Q: How does a protein grip a surface where long, positively charged side chains lie among small polar groups and exposed hydrophobic ones? That is the problem posed by this site on a helix-turn-helix domain-containing protein.

The target sequence is: MDERKYLTAEEVSERYRGEISVGTLRNWRSMRVGPTFIKIGKAVLYPIDDLEAWDQKNMVTCRASKRLNTDGT

The starting design, an 89-residue minibinder, is: MSLKERVIKKLKRIKRRMRHNGEYVFYYLAKGIILGKKNDPEVFEIYKEFVRENKLLEALKFNRDEYRDEGKEEVADVIEEAVELLEEN

A model of the two together, with the target as the first chain:
């Protein structure tokens, strides 16, 4: 399996620039919130595809202005 | 502020930290459970209700196991003790 298809919790934290700590990720795993993960024995891995889906789920879309500006009316 | 009010305020902080930048939050919850059982039956009941209402028993066990896997045995032992108290009562 391609080693880049999964991230460790530390790599997930780095993906989000440290804004989500490893401790936060553990709390989320234990409460079954946050990104989907796989636990195999001691190993905890996050499939990148599921992280991308989680990114989309958390996206906040800002409404763009639809006014025909330059016309102002 | 009464003891009950102080415990409830502490538990609201713990709940917030579970979702936001909360290192060792389940360890601190476990310590509160143990101290409550040791020192004050009313405090212990407040912790039991908090754990039950927020369905945190399995989360405590998950954290215990992960800390033990990381070699943080003292932390895991504290969480284990709290789990045992909750399951006995």
């Amino acid at each position: 399996m391609d080693e880049r298809k999964y991230l460790t919790a530390e790599e997930v934290s780095e993906r989000y620039r440290g804004e989500i700590s490893v401790g936060t990720l553990r709390n989320w795993r234990s409460m079954r919130v946050g990104p989907t993960f796989i636990k195999i024995g001691k190993a905890v891995l996050y499939p990148i595809d599921d992280l991308e889906a989680w990114d989309q789920k958390n996206m906040v879309t800002c409404r763009a202005s639809k006014r025909l500006n330059t016309d102002g009316t | 502020m009464s003891l009950k009010e102080r415990v409830i305020k502490k538990l609201k902080r713990i709940k917030r930290r579970m979702r936001h930048n909360g290192e060792y939050v389940f360890y601190y919850l476990a310590k509160g459970i143990i101290l409550g059982k040791k020192n004050d039956p009313e405090v212990f009941e407040i912790y039991k209700e908090f754990v039950r209402e927020n369905k945190l028993l399995e989360a405590l066990k998950f954290n215990r196991d992960e800390y033990r896997d990381e070699g943080k045995e003292e932390v895991a032992d504290v969480i284990e003790e709290a789990v045992e108290l909750l399951e006995e009562n």

A: It has to make up for the water it strips from polar groups while fitting closely against the nonpolar ones. Every structure and every effect on binding here is computed, not measured. Each candidate is made from, and compared with, the best design so far, called the incumbent.

Q: Is Glu66Ala, in the binder's helix 4, a neutral change for binding?

A: No, it is predicted to be highly detrimental. Glu66 forms salt bridges with the target's Arg26, Arg29 and Lys39. With alanine, the binder cannot be placed reliably on the target, which suggests that this carboxylate anchors it. The starting design stays.

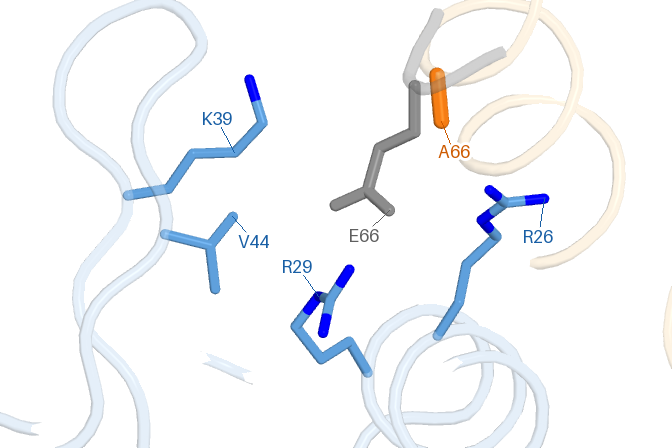
Glu66Ala is shown with the old side chain gray, the new one orange, and target residues Arg26, Arg29, Lys39 and Val44 blue. The close-ups each come from a single predicted structure, whose polar contacts are dashed; the text counts only contacts that most of the models share.

Q: Would Glu23Lys, in the loop after helix 1, hurt the binder's grip?

A: Yes, it is expected to weaken binding, and it is dropped. Glu23 hydrogen-bonds to the backbone of target Gly23, whereas lysine finds no lasting partner. The binder's Phe26 also loses its packing against target Asn27. A positive charge may be unwelcome near this basic surface.

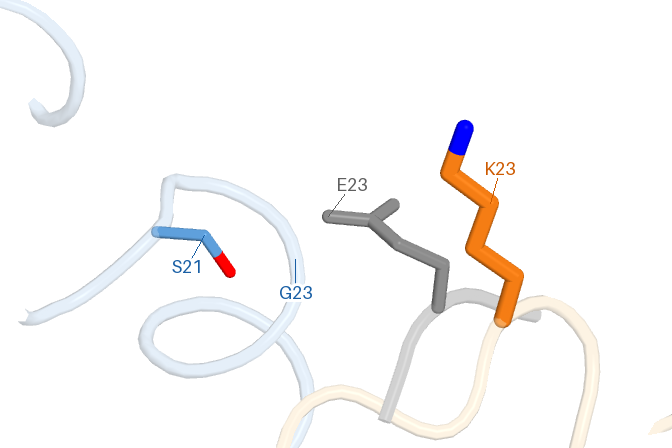
Glu23Lys is shown beside target Ser21 and Gly23.

Q: Characterise the binding outcome of Phe62Tyr, in helix 4.

A: Predicted binding improves, and this candidate becomes the incumbent. The ring still lies against target Arg29, Ser30, Phe37 and Lys39, and tyrosine adds a hydrogen bond to Arg29. The gain plausibly comes from adding a polar contact without sacrificing packing.

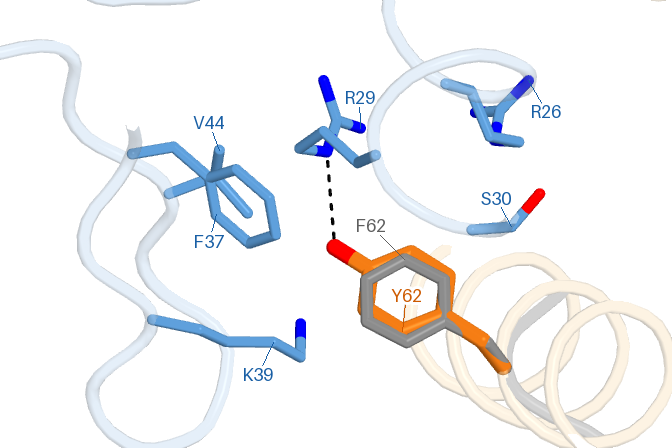
Phe62Tyr is shown among target Arg26, Arg29, Ser30, Phe37, Lys39 and Val44.

Q: Does Lys9Ala, in helix 1, weaken the interaction?

A: No, the modelled interaction is essentially unaffected. Neither lysine nor alanine keeps contact with the target, which probably explains the indifference. The incumbent retains Lys9.

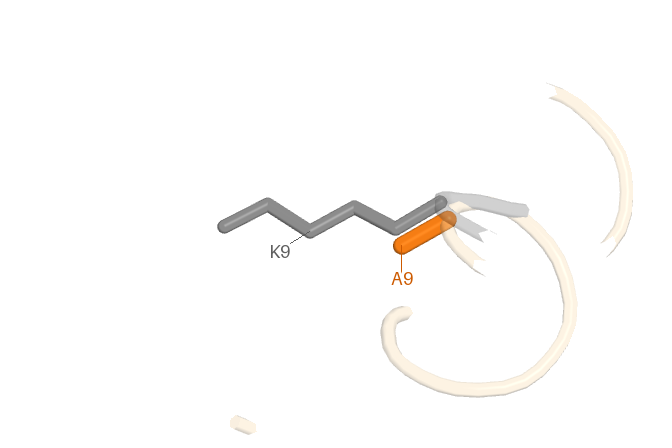
Lys9Ala is shown with no target residue close enough to draw.

Q: How does a candidate with Arg17Gln in helix 1, plus Ala59Thr, Asn63Asp and Tyr67Gln in helix 4, bind compared with the incumbent?

A: It is predicted to bind more weakly and is set aside. Position 17 only grazes target Asn27 either way. Thr59 keeps alanine's contact with target Ser30, adding a hydrogen bond to its backbone and packing against Met31. Asp63 keeps the hydrogen bond to Ser30 but stops packing against target Arg26, which Gln67 still contacts.

Elsewhere, the binder's Tyr62 gains packing with target Arg32 but loses its hydrogen bond to Arg29, and Glu23 loses its bond to target Gly23. The binder's Lys72 also comes near the like-charged Arg26. No single change can be blamed.

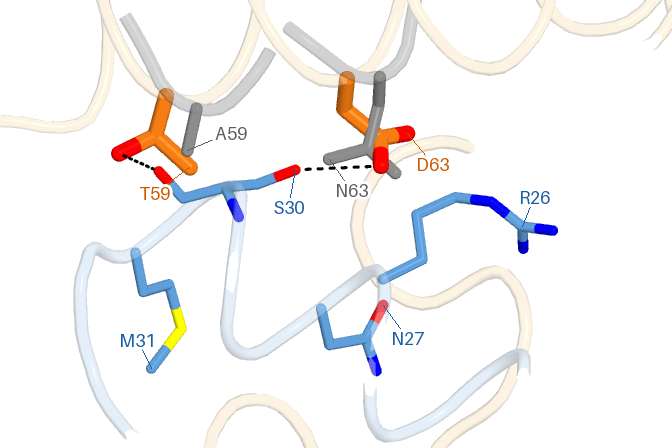
Ala59Thr and Asn63Asp are shown with target Arg26, Asn27, Ser30 and Met31.

Q: Is the loop change Glu23Met neutral?

A: No, it is computed to be detrimental, so Glu23 stays. Methionine only brushes target Gly23, where glutamate makes a hydrogen bond. Since an uncharged replacement also does worse, losing glutamate's polar contact or negative charge may matter more than lysine's positive charge.

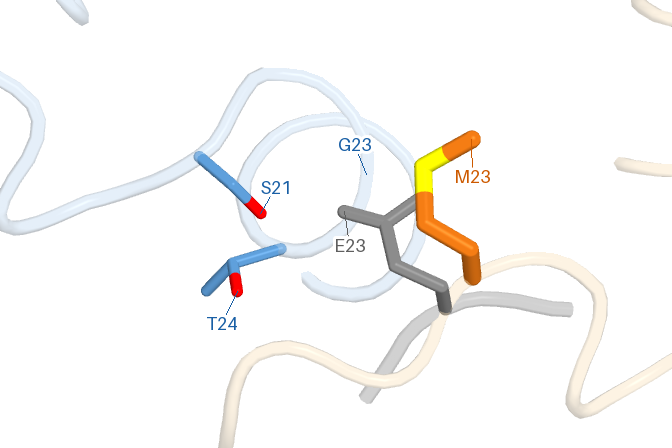
Glu23Met is shown near target Ser21, Gly23 and Thr24.

Q: Would Tyr67Gly, in helix 4, loosen the binder's hold?

A: Yes, predicted binding falls sharply, and the change is discarded. Tyrosine rests against target Arg26, while glycine offers it nothing. The binder also loses Glu66's salt bridge to Arg26 and Glu23's bond to target Gly23. The ring may hold the arginine in position, and glycine may also destabilise the helix.

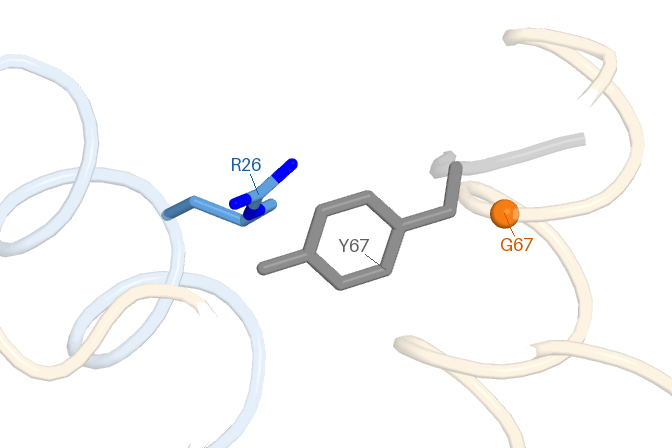
Tyr67Gly is shown beside target Arg26.

Q: What is the binding outcome of Tyr67Trp?

A: Binding is predicted to improve, making this the new incumbent. Tryptophan also lies against target Arg26, and its broader ring may better suit arginine's flat, charged end. The binder's Glu23 trades its bond to target Gly23 for a salt bridge with Arg26, and Phe26 gains packing against target Ser30. The improvement comes despite losing Tyr62's hydrogen bond to target Arg29 and Glu66's bridge to target Lys39.

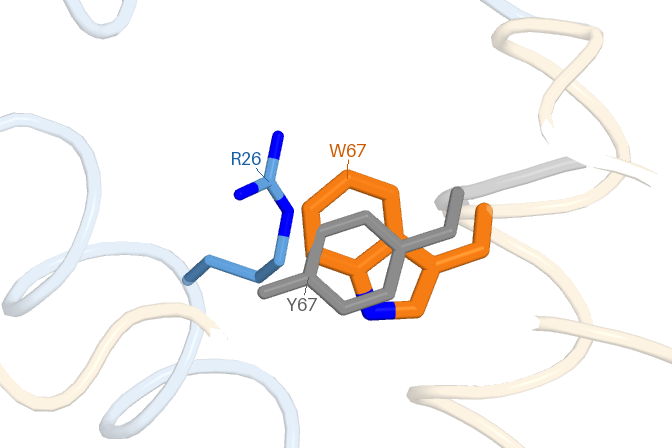
Tyr67Trp is shown beside target Arg26.

Q: Does combining the loop changes His20Tyr, Asn21Gly and Glu23Thr with Glu49Asp, in helix 3, weaken the interaction?

A: No, the modelled interaction tightens, and all four are carried forward. Tyr20, like histidine, only skims target Thr24. Gly21 keeps the backbone hydrogen bond to Thr24 but lacks asparagine's bond to target Ser21. Thr23 gives up packing against target Gly23 and the bridge to Arg26, just brushing those residues and Asn27. Position 49 has no stable contact either way.

Meanwhile, the binder's Arg19 gains a backbone hydrogen bond to target Trp28. The loop may settle into a better fit, but the credit belongs to the set.

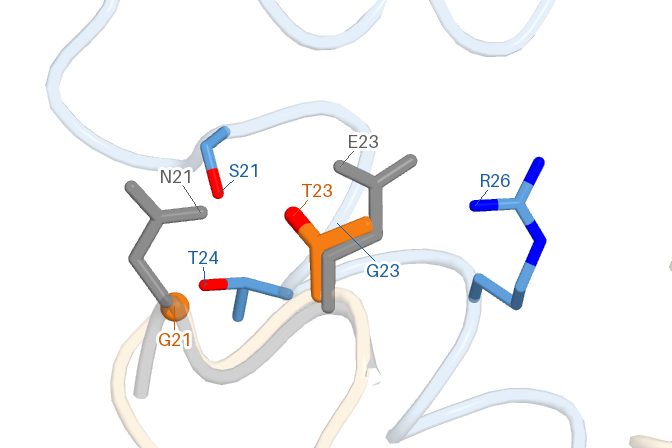
Glu23Thr and Asn21Gly are shown with target Ser21, Gly23, Thr24 and Arg26.

Q: Is Glu66Ile neutral as far as binding goes?

A: No, the prediction is that it is detrimental, and the incumbent stands. Isoleucine packs against target Arg26 but cannot replace glutamate's salt bridges to Arg26 and Arg29. The binder's Ala59 also loses its packing with target Ser30, as does Tyr62 with target Arg29 and Phe37. Hydrophobic bulk seems a poor substitute for charge here.

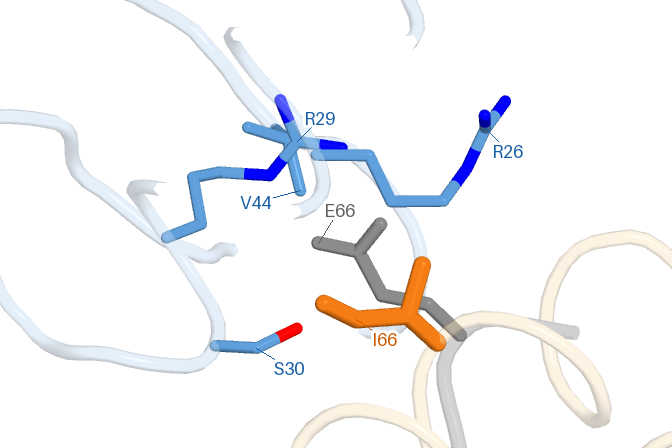
Glu66Ile is shown with target Arg26, Arg29, Ser30 and Val44.

Q: Would Glu66Gly hurt the grip?

A: Yes, it is expected to weaken binding greatly, so Glu66 remains. The bridges to target Arg26 and Arg29 vanish with nothing in their place. Isoleucine's residual packing may explain why it costs less than glycine or alanine, although the alanine change is made in an earlier design.

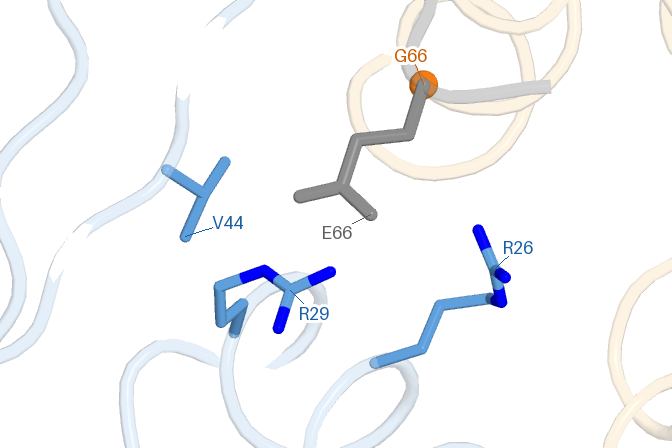
Glu66Gly is shown with target Arg26, Arg29 and Val44.

Q: Characterise the effect of Tyr28Glu, in the binder's helix 2.

A: Predicted binding is about the same, and the change is not kept. Neither side chain engages the target, so extra negative charge apparently brings little when it has no partner.

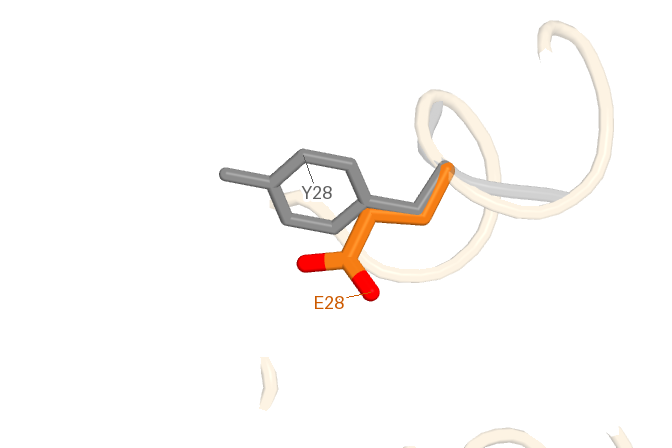
Tyr28Glu is shown with no target residue near enough to draw.

Q: Does Arg19Leu, in helix 1, weaken the interaction?

A: No, the computed interaction is essentially unchanged, and the incumbent keeps Arg19. Both residues make the backbone hydrogen bond to target Trp28. A main-chain contact can survive a very different side chain, which probably accounts for the tolerance.

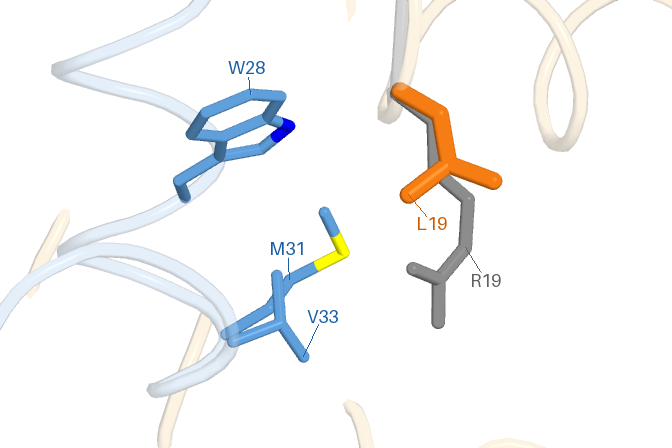
Arg19Leu is shown near target Trp28, Met31 and Val33.

Q: Describe how the loop candidate Gly21Ala binds compared with the incumbent.

A: It is predicted to bind more weakly, so Gly21 stays. The backbone hydrogen bond to target Thr24 persists, so the contacts do not explain the loss. The loop may need a backbone shape that alanine adopts less readily.

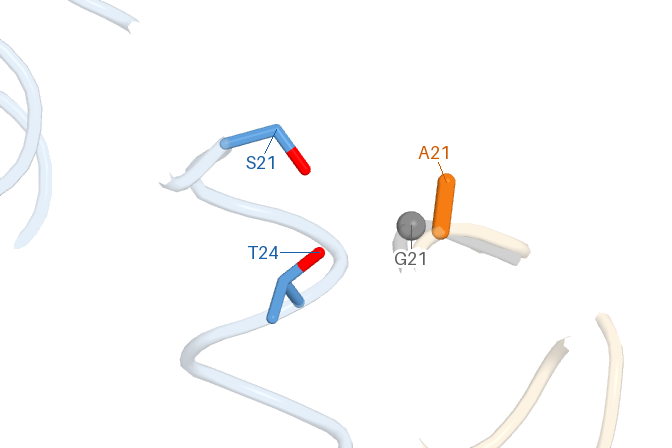
Gly21Ala is shown beside target Ser21 and Thr24.

Q: Is Trp67Tyr, which restores the starting residue in helix 4, a neutral change?

A: No, it is predicted to be strongly detrimental, and Trp67 is retained. Either ring rests against target Arg26. With tyrosine, the binder regains Tyr62's hydrogen bond to target Arg29 and Glu66's bridge to target Lys39. However, Phe26 loses its packing with target Ser30, Tyr62 its packing with target Phe37, and Asp69 its bridge to Lys39. Ring size seems to affect how the wider interface sits, and tryptophan is favored with both versions of the loop.

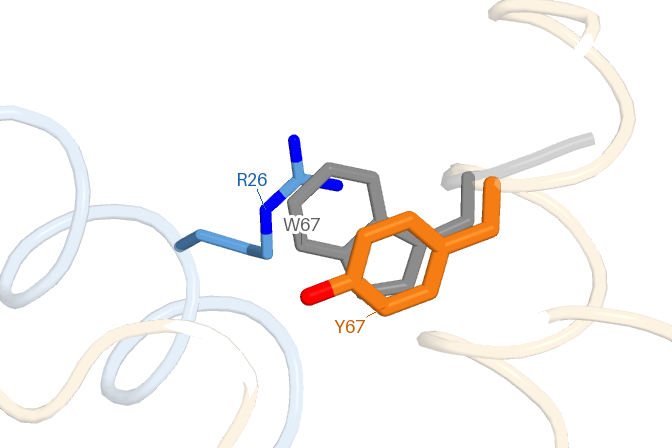
Trp67Tyr is shown beside target Arg26.

Q: Would Phe26Asn, in helix 2, hurt the binder's grip?

A: Yes, modelled binding weakens, and the candidate is dropped. Phenylalanine lies across target Asn27, Ser30 and Met31, whereas asparagine only grazes Asn27 and Ser30. A small polar side chain probably cannot cover this patch, particularly the hydrophobic methionine.

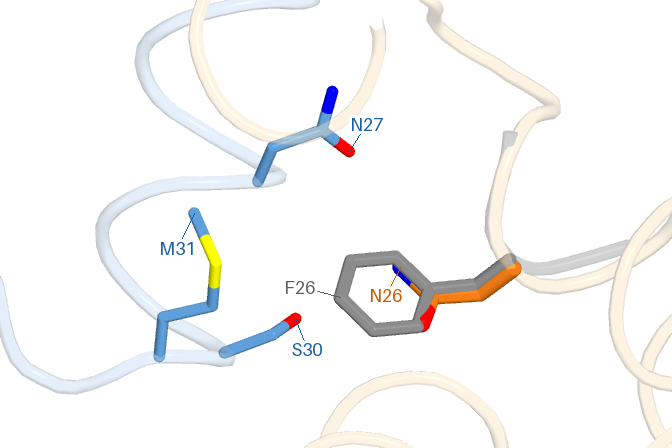
Phe26Asn is shown with target Asn27, Ser30 and Met31.

Q: Which design comes out best overall?

A: It is the one carrying His20Tyr, Asn21Gly, Glu23Thr, Glu49Asp, Phe62Tyr and Tyr67Trp. It is predicted to bind far better than the start, and its interface is modelled with confidence.

Its sequence is: MSLKERVIKKLKRIKRRMRYGGTYVFYYLAKGIILGKKNDPEVFEIYKDFVRENKLLEALKYNRDEWRDEGKEEVADVIEEAVELLEEN

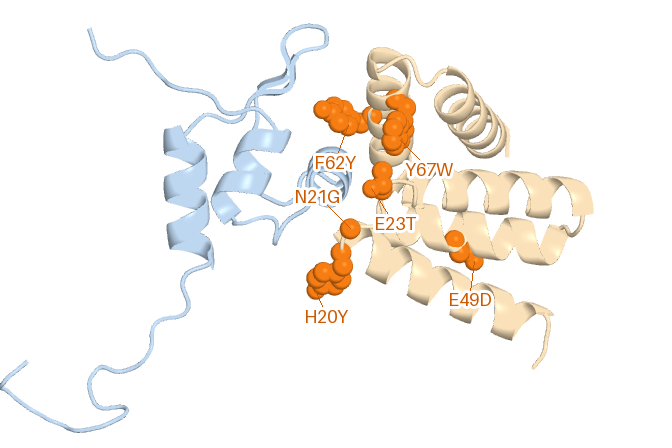
The whole final complex is shown with the target pale blue, the binder pale orange, and side chains that differ from the start as orange spheres.

Q: What does this target want from a binder?

A: The predictions favor acidic and aromatic side chains together on helix 4. Glu66 pairs with target Arg26 and Arg29, while Trp67 lies against Arg26. Tyrosine is preferred to phenylalanine at 62, against target Arg29, Ser30, Phe37 and Lys39, although its added hydrogen bond is absent from the final design. The binder's Asp69 and Glu70 bridge to target Lys39 and Arg26 respectively, and Asn63 bonds to target Ser30, but no candidate isolates their contributions.

Around target Met31, the predictions favor nonpolar cover from the binder's Phe26, with Met18, Leu56 and Ala59 alongside. The end of helix 1 and the following loop make backbone hydrogen bonds to target Thr24, Asn27 and Trp28, with glycine preferred to alanine at binder position 21.

The changes to avoid in the binder are removing the charge at 66 and shrinking the rings at 26 or 67. Lysine and methionine are disfavored at 23 in the original loop, though threonine is accommodated alongside other changes. The substitutions at binder positions 9, 19 and 28 make little predicted difference.